# Designing an antibody Fv against a GNAT acetyltransferase

The target is a GNAT family acetyltransferase from Sordariomycetes. Its site combines helices, nearby strands and loops, including part of the N-terminal region.

Target: MTAISSHSNVPRLSFPRQSAPRFTARAARSLPTVAIVTTAAAFAEIAKNSSAMDPPFEVDGLTLSRANAEDVPAIKAIVTKAYTKYIDRIGKPPAPMTADYHVLITSHDVFVLKLPSTGDIVGSVVLKDDPGTNSVKINNLVVDTTVQGRGFGGFLMRYAEAFAKSRDRPALTLFTNAMMYENLTLYPKMGFMETERKSEDGYERVYFRKELS

Starting Fv: VH: DVQLQESGPSLVKPSQTLSLTCSVTGDSIVDSIWSWIRKFPGNRLEYMGYVLDDEIKGYNPSLKSRISITRDTSKNQYYLDLNSVTTEDTATYYCANELPFYWGQGTLVTVSA VL: DIVLTQSPATLSVTPGNSVSLSCRASQSVYNLLHWYQQKSHESPRLLIKYANTLESGIPSRFRGRGRGTRFRLSINSVETEDFGMYFCQQSKSGLHTFGGGTKLEIK

Numbering is sequential along each chain. All structures and outcomes here are computed, not measured. The working design, meaning the best so far, begins as this Fv.

## The central helix and flanking loops

The first mutant is heavy Y50->N + light Y50->G + light S91->V. Heavy Y50 hydrogen-bonds to the target's K189 backbone, light Y50 rests against target Y181, and light S91 hydrogen-bonds to target T185. In a word, the prediction is worse, and by far. No reliable pose emerges; losing two rings and a serine hydroxyl together may remove too much support.

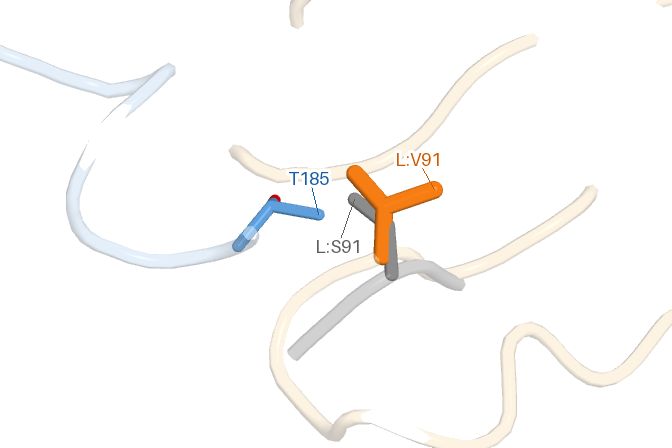
Light S91->V near target T185, overlaid on the earlier pose, with the old side chain gray, the new orange and the target blue. These views use one predicted model apiece and draw its polar contacts as dashes; the text goes by what most predictions agree on, which may be fewer bonds.

In heavy D31->G + light L32->F, the aspartate being replaced hydrogen-bonds to the backbone of target G149, R150 and G151, while the leucine touches target Y181 and L184. Computed binding is much weaker. The Fv cannot be placed with confidence, perhaps because glycine lacks the carboxylate or phenylalanine crowds the helix.

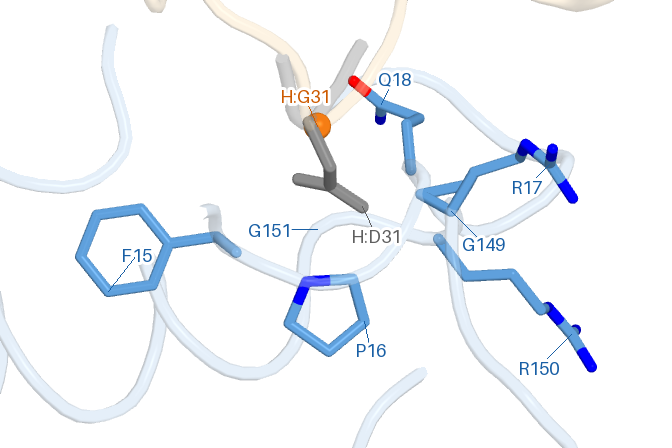
Heavy D31->G overlaid on the earlier pose, near target F15–Q18 and G149–G151.

Light N31->T + L32->V + S91->H changes the residues facing target Y181, L184 and T185. With these mutations, binding is likely to be far poorer. The pose shifts, light T31 and V32 have no lasting contact, and light H91 only grazes the helix. Histidine may be too bulky for serine's place.

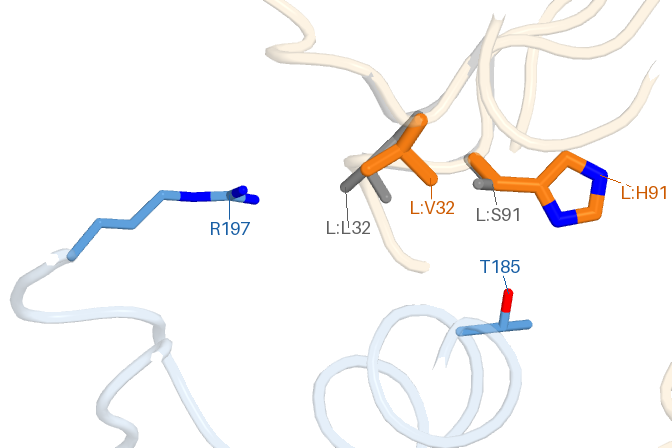
Light L32->V + S91->H with target T185 and R197, the old binder overlaid on the new pose.

Heavy V30->G + heavy D31->T + light S91->Q replaces a valine touching target Q18 and R150, along with the same hydrogen-bonding aspartate and serine. There is reason to expect much weaker binding. Heavy T31 meets target Q148 and light Q91 still touches target T185, but neither keeps its hydrogen bonds, a plausible cause.

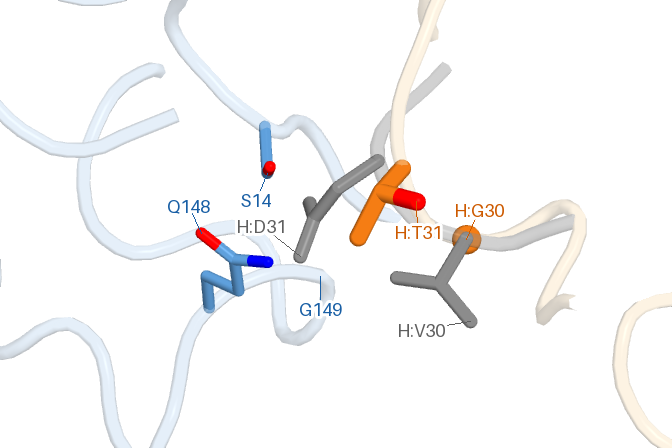
Heavy D31->T + V30->G near target S14, Q148 and G149, the old binder overlaid on the new pose.

Heavy V30->P + Y50->F + F101->V alters that valine, the tyrosine holding target K189, and a phenylalanine without lasting contact. Against the working design, predicted binding is far looser. Heavy F50 still touches the lysine but has no hydroxyl for its backbone. Heavy P30 loses contact and may distort its loop, since heavy D31 also loses hydrogen bonds.

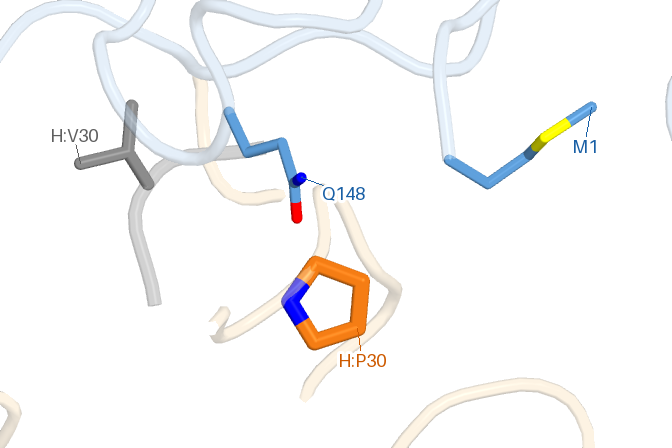
Heavy V30->P with target M1 and Q148, the old binder overlaid on the new pose.

Heavy D31->K + heavy D53->L + light L32->T removes the loop-binding aspartate, a salt bridge to target R158 and the leucine beside target Y181. The computed verdict is much worse. No dependable pose is found; lysine probably suits backbone NH groups poorly, though any of the mutations could contribute.

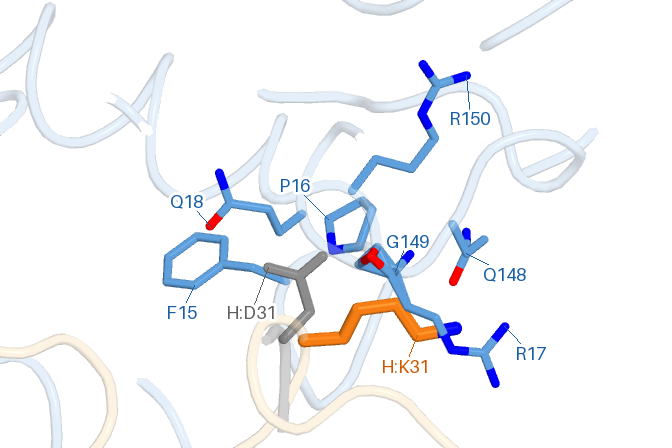
Heavy D31->K overlaid on the earlier pose, near target F15–Q18 and Q148–R150.

## The light-chain loops and the target's strands

Light K92->Y + G94->A changes a lysine that only brushes target L184, P188 and E194, and a glycine whose backbone bonds to target K189. Computed binding is tighter, and this becomes the working design. Light Y92 hydrogen-bonds to target E194, while light A94 keeps the backbone bond and nestles against target P188 and K189. These gains apparently outweigh light Y30's lost hydrogen bonds.

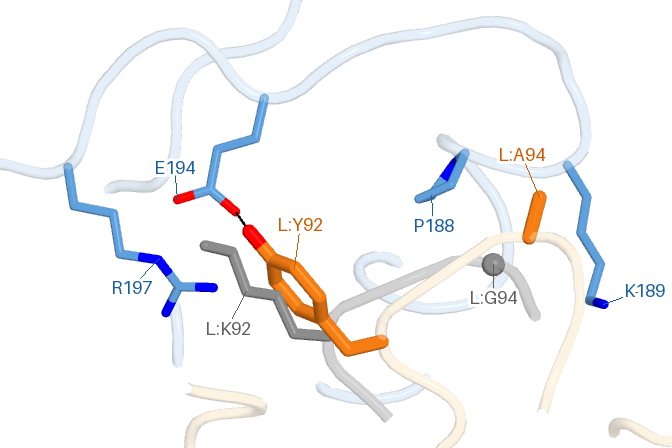
Light G94->A + K92->Y with target P188, K189, E194 and R197.

Heavy N97->T + light Y30->R + light Y92->D replaces a residue without lasting contact and the tyrosines meeting target R197 and E194. Binding is likely to be far poorer. In a different pose, light R30 reaches target D201 and Y203, and both new light residues approach the target's K92, with light D92 forming a salt bridge. Matching charges at the original site, arginine by arginine and aspartate by glutamate, may drive the move.

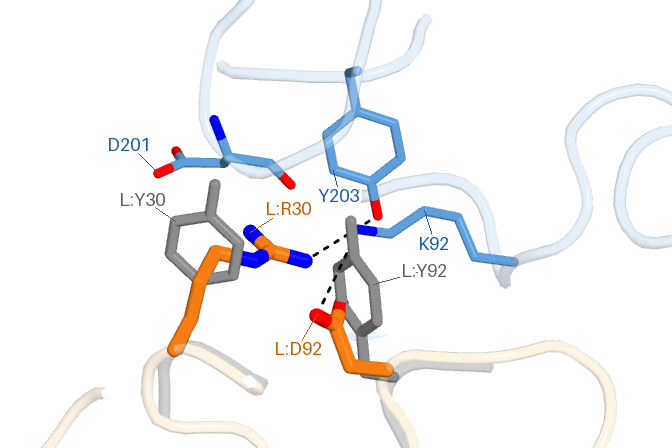
Light Y30->R + Y92->D with target K92, D201 and Y203, the old binder overlaid on the new pose.

## Around target R158 and K189

Heavy D53->G + heavy D54->E + light H96->E alters the aspartate paired with target R158, its unengaged neighbour, and a histidine hydrogen-bonded to target K189. There is reason to expect stronger binding, so these mutations join the working design. Heavy E54 takes over the R158 salt bridge and bonds to the target's T39 backbone, while light E96 forms a salt bridge with K189. Pairing both positive side chains with acids plausibly explains the gain.

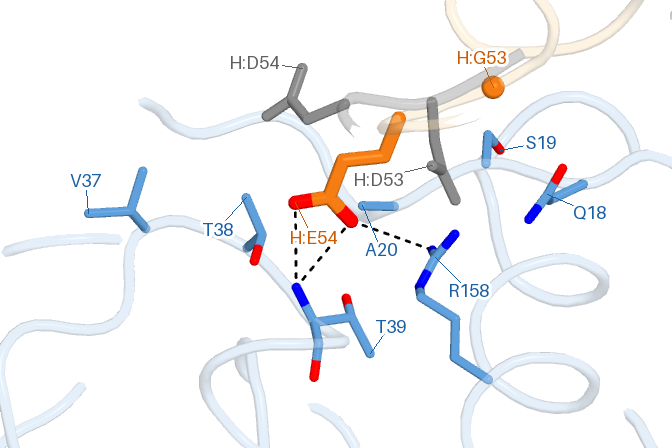
Heavy D54->E + D53->G with target Q18–A20, V37–T39 and R158.

Heavy I33->A + G53->R changes an isoleucine touching target K189 and the new glycine, which has no lasting contact. Predicted binding is far looser than the working design's. Heavy A33 still meets the lysine, but heavy R53 sits beside target R158 and heavy E54 loses its salt bridge, suggesting charge repulsion.

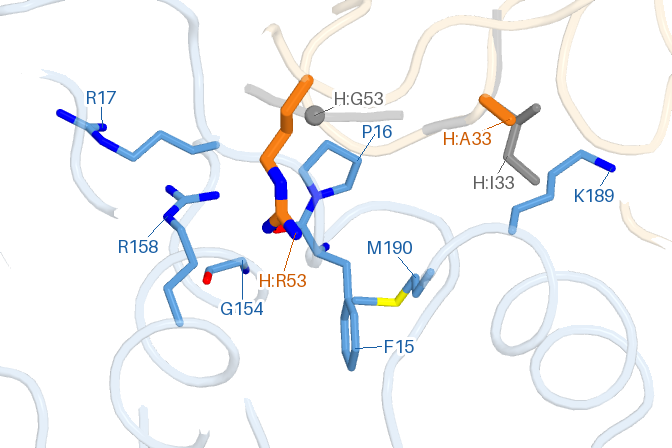
Heavy G53->R + I33->A with target F15–R17, G154, R158, K189 and M190.

## The heavy-chain loops and the target's N-terminal region

Heavy D31->N + E55->L neutralizes the aspartate bonded to target G149 and R150, and a glutamate skimming target A40. One word covers the prediction: worse. Heavy N31 loses the hydrogen bonds, and heavy L55 lies against target R158 as heavy E54's salt bridge disappears. An amide seems a poor substitute for the carboxylate, though leucine may share the blame.

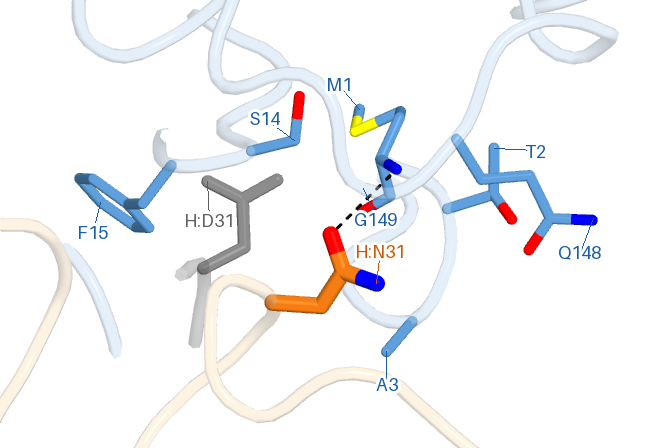
Heavy D31->N with target M1–A3, S14, F15, Q148 and G149.

Heavy G26->V + heavy D31->L + light Y30->Q changes an unengaged glycine, the same aspartate and the tyrosine against target R197. Computed binding is weaker. The pose differs, with heavy L31 against target F15 and L186, and light Q30 hydrogen-bonded to R197. These contacts apparently cannot replace the aspartate's hold.

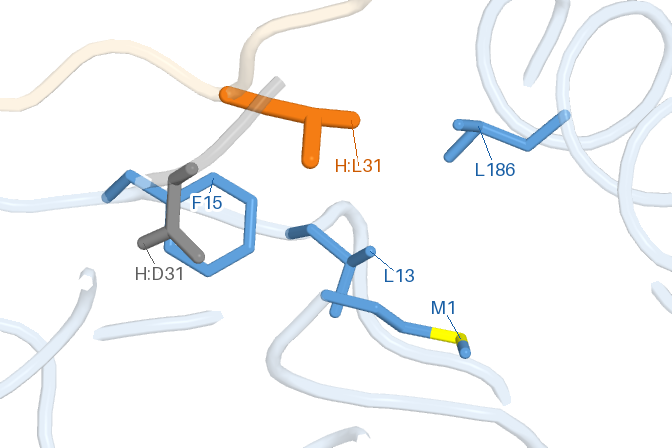
Heavy D31->L with target M1, L13, F15 and L186, the old binder overlaid on the new pose.

In heavy L52->F + I56->L + E98->G, the original leucine touches target L186, K189 and M190, the isoleucine touches M190, and the glutamate has no lasting contact. Binding is likely to be poorer. The pose shifts, yet those contacts survive and heavy F52 adds target L13, so contacts do not explain the decline.

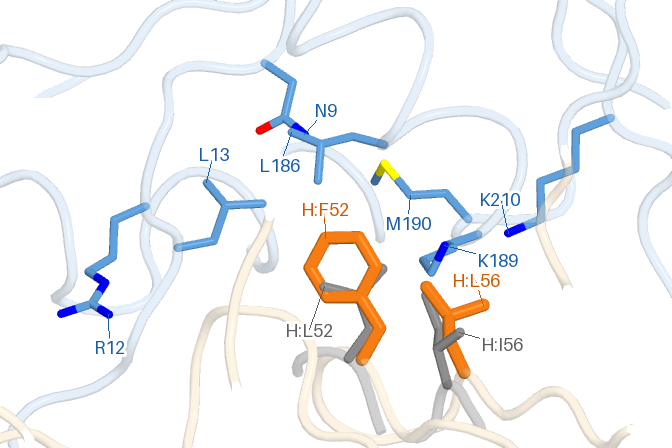
Heavy L52->F + I56->L with target N9, R12, L13, L186, K189, M190 and K210.

Heavy S32->D + K57->P + P100->K changes a serine grazing target R12 and two residues without lasting contact. There is reason to expect stronger binding, and the mutations are carried forward. None of the new residues steadily touches the target, but the pose differs: heavy E55 pairs with target R158 and K210, and heavy D31 also bonds to the target's F15 backbone. The benefit may be indirect, through loop shape.

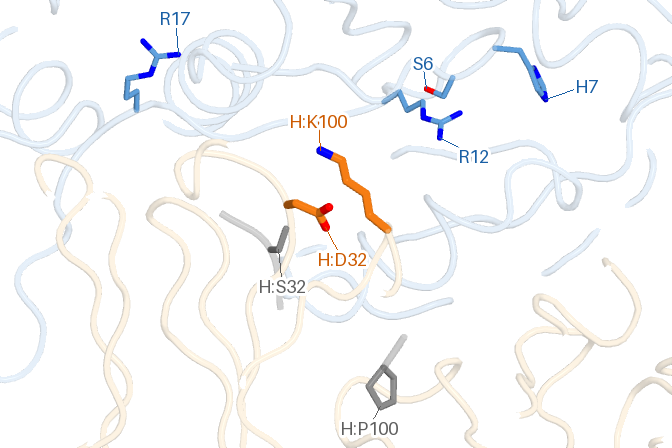
Heavy S32->D + P100->K with target S6, H7, R12 and R17.

Heavy S28->L + heavy D31->R + light Y92->S replaces a serine skimming target G149, the loop-binding aspartate and the tyrosine bonded to target E194. Compared with the working design, predicted binding is looser. All the new residues make only glancing contact. Light Y30 regains its E194 bond, evidently too little compensation.

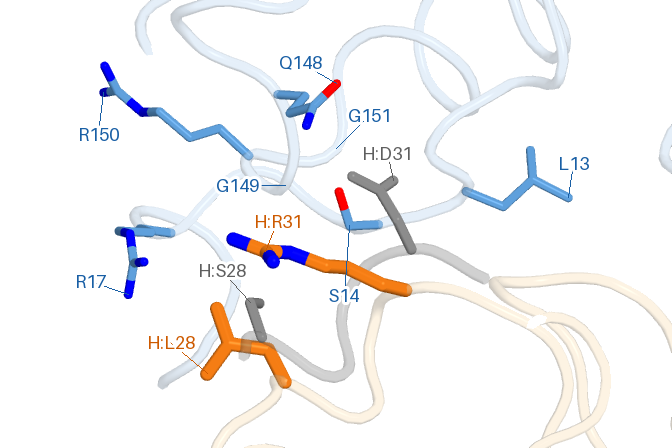
Heavy D31->R + S28->L with target L13, S14, R17 and Q148–G151.

## What the target favors

The best design carries heavy S32->D + D53->G + D54->E + K57->P + P100->K and light K92->Y + G94->A + H96->E. Its interface is confidently modelled, and its predicted binding is far better than the starting Fv's.

Final Fv: VH: DVQLQESGPSLVKPSQTLSLTCSVTGDSIVDDIWSWIRKFPGNRLEYMGYVLGEEIPGYNPSLKSRISITRDTSKNQYYLDLNSVTTEDTATYYCANELKFYWGQGTLVTVSA VL: DIVLTQSPATLSVTPGNSVSLSCRASQSVYNLLHWYQQKSHESPRLLIKYANTLESGIPSRFRGRGRGTRFRLSINSVETEDFGMYFCQQSYSALETFGGGTKLEIK

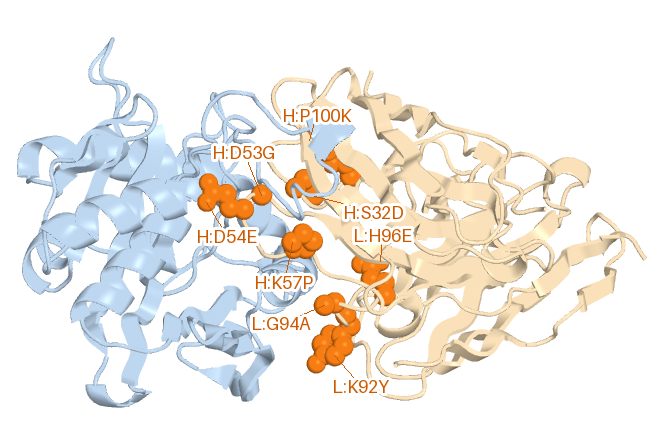
The final complex, with the target pale blue, the binder pale orange and side chains changed from the start as orange spheres.

Because the mutations come in groups, no single one has proven credit. On the central helix, the predictions favor heavy Y50 and a light 96 glutamate at target K189, a small hydroxyl at light 91 for target T185, and light L32 and Y50 against target Y181. At its edge, they favor alanine at light 94 against target P188 and tyrosine at light 92 reaching target E194.

They also favor aspartate at heavy 31 for the target's G149–R150 backbone, and glutamates at heavy 54 and 55 around target T39, R158 and K210. They disfavor replacing heavy D31, light L32 or light S91, since every such mutant tried fares worse, and placing positive charge beside target R158.